# Reshaping a nanobody against a LytTR domain

The target is a DNA-binding domain protein of the LytTR family of transcriptional regulators, from Eubacteriales.

Target sequence: MDPKRNKESNQGYIPVITRKESSKVWIKEILYIEKELRLIKIYTAGRVYSFYGKLDDIMKYLDDNFYRCHRSCVVNLDKILRMEKGIFYLEGGKTLRVGQNNYQYTRSYYRRFLEKNDKAKEFE

Starting nanobody: QVQLVESGGGLVQAGGSLRLSCAASGYTSSGRGMGWFRQAPGKEREGVAAMNKSGSITLYADSVKGRFTISRDKGKNTVYLQMDSLKPEDTATYYCAADGMGFDESIYDHWGQGTQVTVSS

The two are predicted to dock like this:
């Protein structure tokens, strides 16, 4: 099934189509994404979506809110409550550790993310 | 198949400038995190500059901050490294990397072959 969406979706979801189900995974509900071997797991507040795939294929749907903190892990920065001592604290009590090799750059990235997102919506 | 091709390297005197280019092909869409790394002879490869998918967030190694600027063509998969006020210690092979974040080499999925930059004193 070739996607009719050669361009990334502007509706804010990842289409997950498997033999068992077809789902929309709303990007703003994603907390983080992990890859274990060949299995992609997308964690949301409501459920975990699991399927075989490449992380690269999922990355094309994601916006700048998402940070690849590890080769096998991508976190939604909009779902980070704080970063402290090399740890991201997510909604729902989840934590993700940032590797020391990338700590200073990740800290700078998160700071700039917060500053850029202060650019508020435009007036009507 | 993704391919990254760097260009723009060369020999330059200290204080001079160079602009490196990295053309990426084989992507079906743009908006990938990109980075520039460098490796001097006998040293470990190190991160130099990185940018997010849209180019709205850029990061620099302290050793190049204020002298180097990473940028990209809007709507294309070409990234640049403008290098000003070059110093002999900037001499290295410069590599473009794609589909990663920051300066952790292990996160980047694709790498170019490198382009040599030599800064003479």
């Amino acid at each position: 099934m070739d996607p009719k969406r050669n361009k990334e979706s502007n509706q804010g979801y990842i289409p997950v189509i498997t033999r068992k189900e077809s789902s929309k995974v709303w990007i703003k509900e994603i907390l983080y994404i992990e890859k274990e071997l060949r299995l992609i797991k997308i964690y949301t507040a409501g459920r975990v979506y699991s399927f075989y795939g490449k992380l690269d294929d999922i990355m094309k749907y994601l916006d700048d809110n998402f940070y690849r903190c590890h080769r096998s892990c991508v976190v939604n920065l909009d779902k980070i409550l704080r970063m402290e001592k090399g740890i991201f604290y997510l909604e729902g009590g989840k934590t993700l550790r940032v590797g020391q090799n990338n700590y200073q750059y990740t800290r700078s990235y998160y700071r700039r993310f917060l500053e850029k997102n202060d650019k508020a919506k435009e007036f009507e | 198949q993704v391919q990254l091709v760097e260009s723009g390297g060369g020999l330059v005197q200290a204080g001079g400038s160079l602009r490196l280019s990295c053309a990426a092909s084989g992507y079906t869409s743009s908006g990938r995190g990109m980075g520039w790394f460098r490796q001097a002879p006998g040293k470990e490869r190190e991160g130099v500059a990185a940018m997010n998918k849209s180019g709205s967030i850029t990061l620099y190694a302290d050793s190049v901050k204020g002298r180097f600027t990473i940028s990209r063509d809007k709507g294309k998969n070409t990234v640049y490294l403008q290098m000003d006020s070059l110093k002999p210690e900037d001499t290295a092979t410069y590599y473009c990397a794609a589909d990663g974040m920051g300066f952790d080499e292990s996160i980047y999925d694709h790498w170019g072959q490198g382009t040599q930059v030599t800064v003479s004193s």

The site on the target spans a strand (Phe66 to His70), neighbouring loops carrying Asp64, Arg71 and Asn102, and helices bearing Asp56, Tyr105, Tyr109 and Arg112. Residues are numbered sequentially along each chain, not by an antibody scheme. All structures and binding outcomes here come from a prediction model rather than from measurement. Swaps are always in the binder, and each mutant is built on, and compared with, the running best.

## The Asp64 loop and the Tyr105 helix

What happens when T28N and N52Y are made together? Predicted binding is sharply reduced, and the model cannot place the binder reliably. Binder Thr28 has no lasting target contact, whereas Asn52 in CDR2 rests against target Asp64. Tyrosine may be too bulky there, though the two swaps cannot be separated.

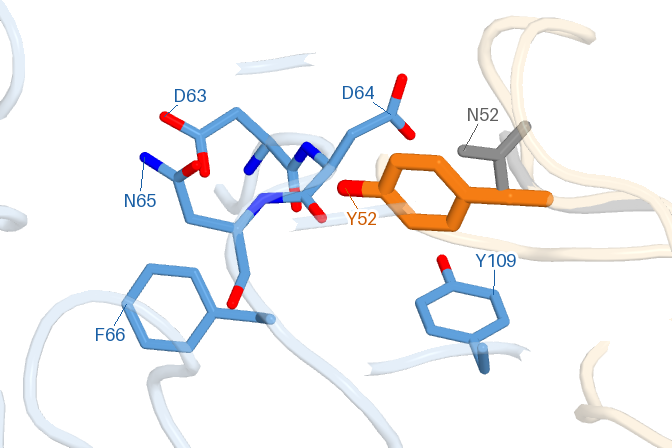
N52Y, overlaid on the earlier pose near target Asp64 and Tyr109, with the old side chain gray, the new one orange and target residues blue. These views use one predicted model apiece and draw its polar contacts as dashes; only those that persist from model to model count as bonds in the text.

How does L59E fare in CDR2? It is predicted to stabilize the complex and becomes the running best. Leucine lies against target Tyr105, Ser108 and Tyr109; glutamate keeps Tyr105 and forms a salt bridge with Arg112. That charge pairing probably helps, as may new hydrogen bonds from binder Asn52 to target Asp64 and Tyr109.

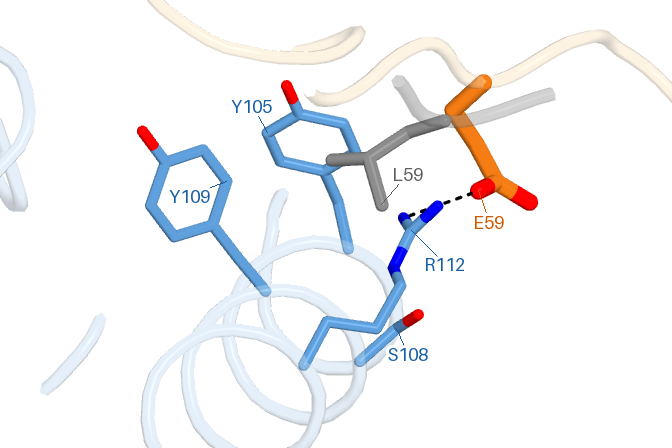
L59E beside target Tyr105, Ser108, Tyr109 and Arg112.

What do S54L, D104L and S106T do together? The mutant is far less likely to bind, by the model, and has no dependable pose. The original residues hydrogen-bond to target Asp64, Asn102 and Arg71, respectively. Leucine cannot replace the hydroxyl that binder Ser54 offers Asp64, which is one plausible cause.

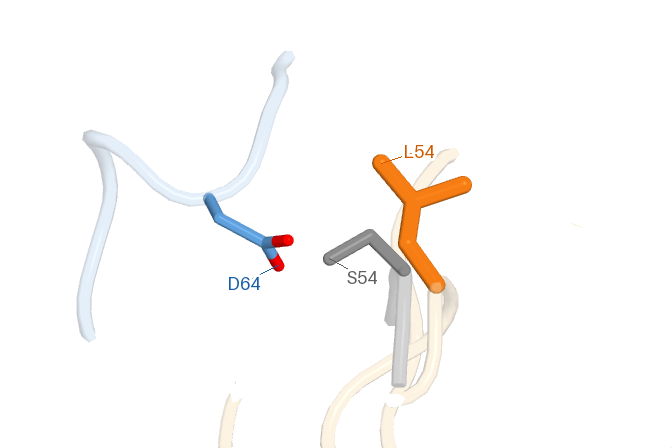
S54L, overlaid on the earlier pose beside target Asp64.

## The strand and the Asp56 helix

What follows from M101P in CDR3? Predicted binding is reduced. Proline keeps methionine's contacts with target Tyr67, Asn102 and Tyr105 and adds Arg68. However, hydrogen bonds from binder Asn52 to target Asp64 and from binder Ile107 to target Arg68 disappear, so the rigid ring may distort the loop.

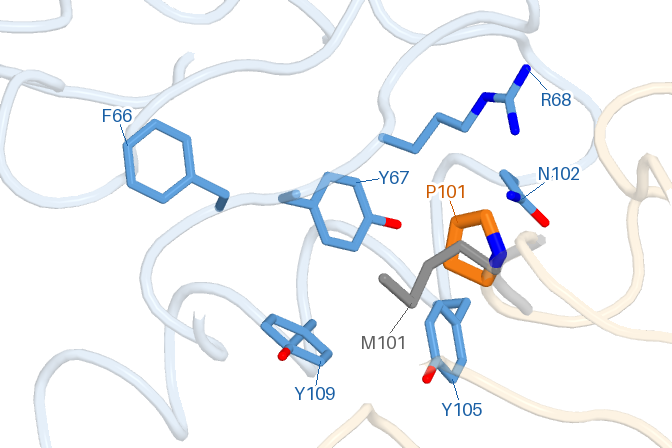
M101P near target Tyr67, Arg68, Asn102 and Tyr105.

And if M101P comes with R32Y and I107V? The combination is predicted to destabilize the complex. Tyr32 reaches target Met59 and Phe66, where arginine had no stable partner, but the shorter Val107 loses target His70. Binder Asn52 and Lys53 also let go of target Asp64. Proline may again contribute.

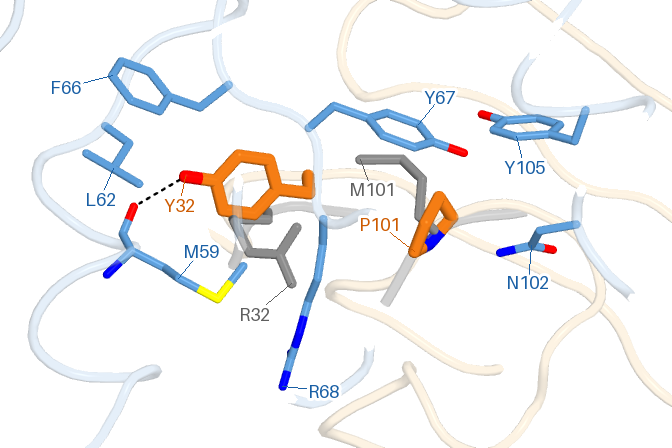
M101P and R32Y near target Met59, Phe66, Tyr67 and Arg68.

What is the effect of D99N in CDR3? Predicted binding is improved, and the swap is kept. Binder Asp99 sits close to target Asp56, negative against negative. Asparagine hydrogen-bonds to that residue instead and preserves the backbone bond to target Arg68. Turning repulsion into attraction, with little change of shape, likely explains the gain.

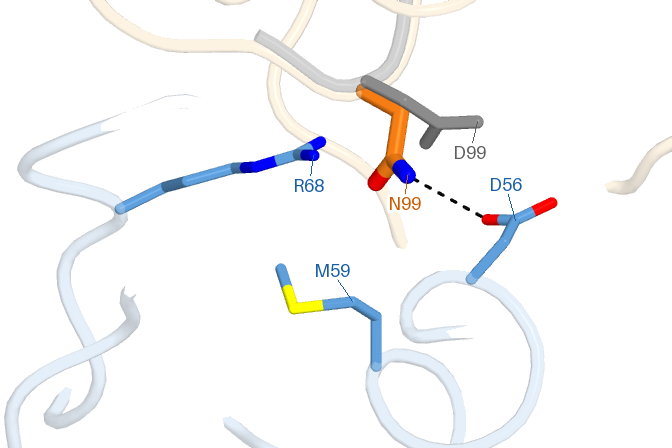
D99N beside target Asp56, Met59 and Arg68.

## Around the CDR1 and CDR2 contacts

How does the model judge Y27H with S54N? The mutant is much less likely to bind. His27 gives up tyrosine's packing and hydrogen bond with target Asp56, while Asn54 only grazes target Asp64. Binder Asn52 loses its hydrogen bonds too, so two patches weaken at once.

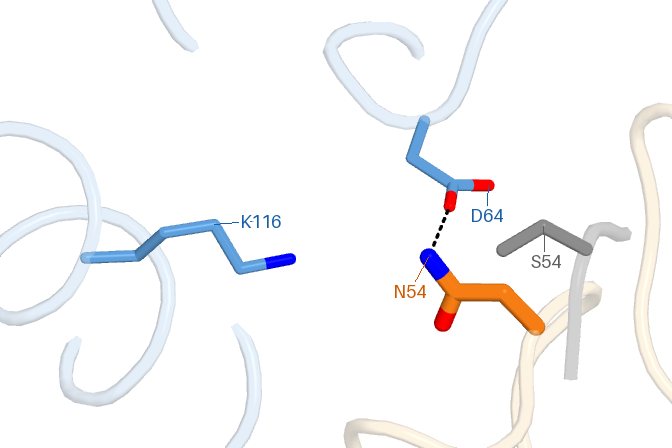
S54N near target Asp64 and Lys116.

What about I57R, D104T and S106D? Predicted binding falls steeply, leaving no trustworthy pose. Binder Ile57 ordinarily lies against target Tyr109 and Arg112, where another arginine could be repelled. The CDR3 swaps alter residues beside target Asn102 and Arg71, so they may share responsibility.

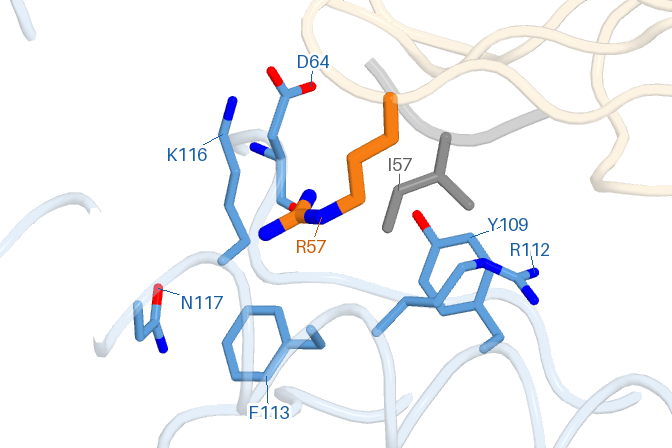
I57R near target Tyr109, Arg112, Phe113 and Lys116.

What does Y27N do alone? By the model, this mutant is less likely to bind. Asparagine merely brushes target Lys60, abandoning tyrosine's contacts with Asp56. Like histidine, it is probably too short to span the gap.

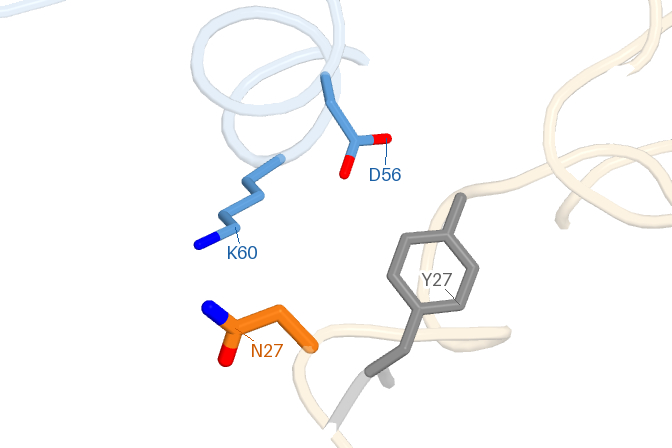
Y27N near target Asp56 and Lys60.

## Across CDR3 and CDR2

What comes of G102Y with S106Q? The pair is predicted to destabilize the complex greatly. Both improve on faint contacts: binder Tyr102 settles against target Tyr105, and Gln106 makes a backbone hydrogen bond to target Arg71. Yet CDR2 loses bonds to target Asp64 and Arg112, suggesting that added bulk shifts the whole binder.

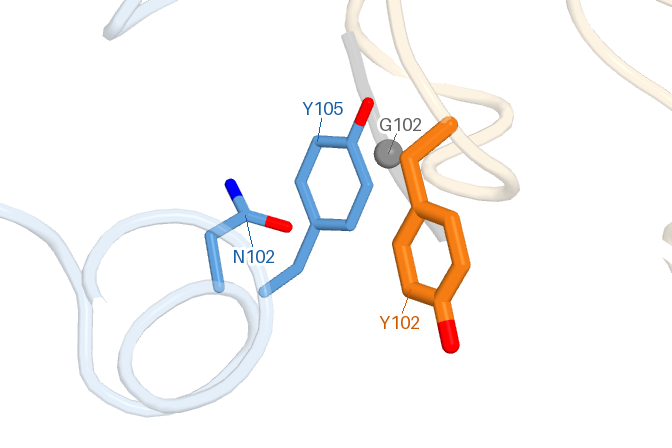
G102Y beside target Asn102 and Tyr105.

Where do N52Y, T58D and E59I lead? Predicted binding is heavily reduced, with no reliable docking. The replaced residues supply hydrogen bonds to target Asp64 and Tyr109, a backbone bond to Arg112 and the salt bridge to Arg112. Tyrosine at position 52 is again suspect, but again has company.

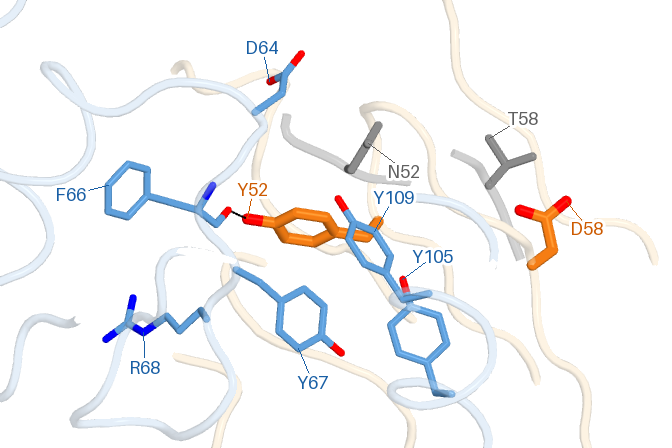
N52Y and T58D near target Asp64, Phe66, Tyr105 and Tyr109.

How do S54Y and N99L perform? The model finds binding far less likely and settles on no convincing pose. Binder Ser54 and Asn99 hydrogen-bond to target Asp64 and Asp56, respectively. A large ring and a nonpolar leucine would be poor substitutes beside these carboxylates.

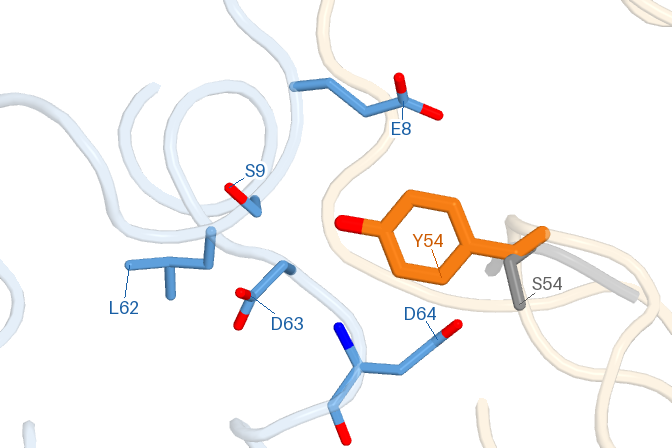
S54Y, overlaid on the earlier pose near target Leu62, Asp63 and Asp64.

## Along the strand and its flanks

What does R32Y do when paired with M101H? Predicted binding is improved, and both swaps carry forward. Tyr32 surrenders arginine's current salt bridge with target Asp56 and makes only light contact. His101 keeps target Tyr67 and Arg68, trades Tyr105 for Tyr109 and hydrogen-bonds to the backbone of Arg68. That bond may help, although neither swap is tested alone.

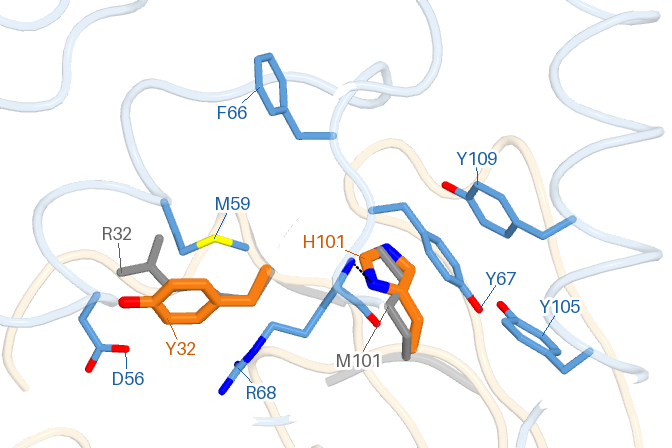
M101H and R32Y near target Asp56, Tyr67, Arg68 and Tyr109.

How does the trio N52S, S106T and I107L compare? It is predicted to destabilize the complex severely. The new residues hydrogen-bond to target Asp64, Arg71 and Arg68, respectively, but position 52 loses its bond to target Tyr109. Also gone are binder Glu59's salt bridge and binder His110's bond to target Asp56. These losses only partly explain so large a drop.

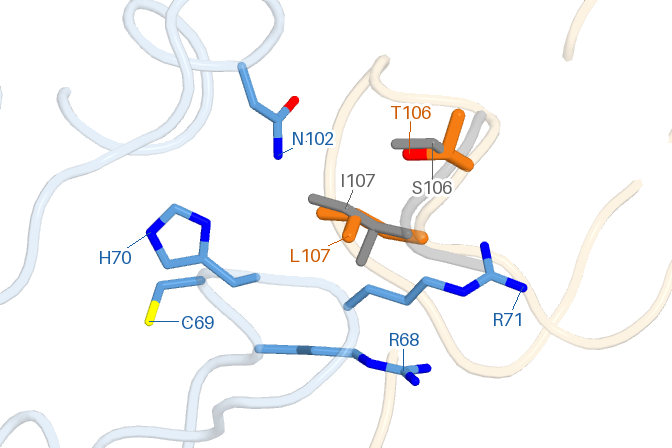
I107L and S106T near target Arg68, His70 and Arg71.

What results from G31D, E59L and S106Y? The mutant is more likely to bind, by the model, and becomes the running best. Asp31 meets the oppositely charged target Lys60, while Tyr106, like serine, hardly reaches target Arg71. Leu59 gives up the salt bridge but regains target Ser108 and Tyr109, and binder Ile57 and Phe103 add aromatic contacts. The salt bridge thus seems dispensable here, though no single swap can be credited.

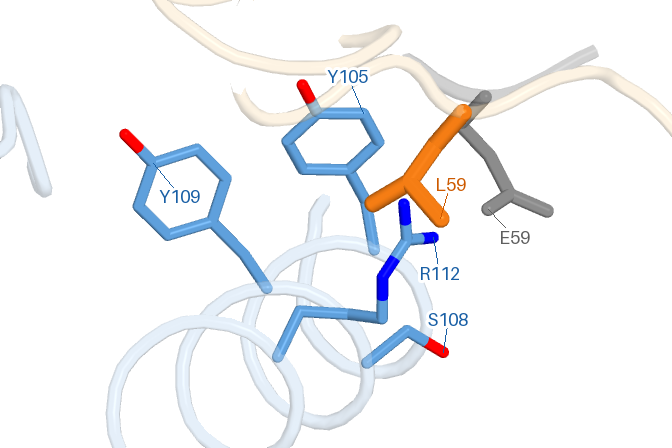
E59L beside target Tyr105, Ser108, Tyr109 and Arg112.

## What this target wants

The overall best carries G31D, R32Y, D99N, M101H and S106Y, with position 59 back at leucine. Its predicted binding is greatly improved over the start, and its interface is confidently modelled.

Final nanobody: QVQLVESGGGLVQAGGSLRLSCAASGYTSSDYGMGWFRQAPGKEREGVAAMNKSGSITLYADSVKGRFTISRDKGKNTVYLQMDSLKPEDTATYYCAANGHGFDEYIYDHWGQGTQVTVSS

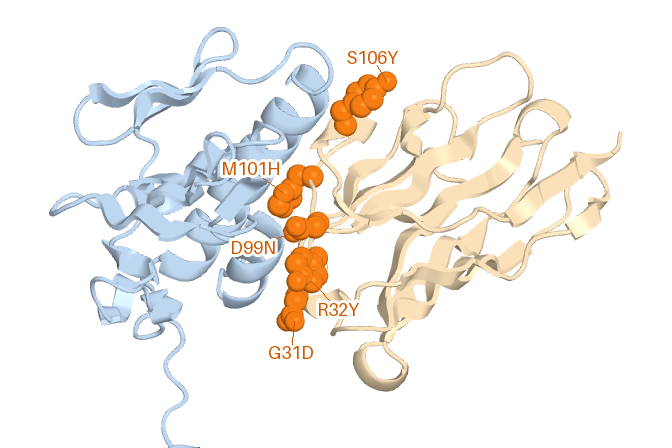
The final complex, with the target pale blue, the binder pale orange and side chains that differ from the start as orange spheres.

The predictions favor small polar residues, binder Asn52 and Ser54, at target Asp64. Every mutant altering either fares much worse, though always alongside other swaps. Against the helix bearing target Tyr105 and Tyr109, they favor hydrophobic Ile57 with either leucine or glutamate at binder position 59.

Near target Asp56, the model prefers neutral hydrogen-bond donors: binder Asn99, and Tyr27 over shorter replacements. Binder His101 and Ile107 hold the target strand around Arg68, helped by a salt bridge from binder Asp109, while binder Phe103 and Asp104 engage target Asn102.

The predictions argue against a negative charge at binder position 99, proline at 101 and, less certainly, bulk at 52, 54 or 102.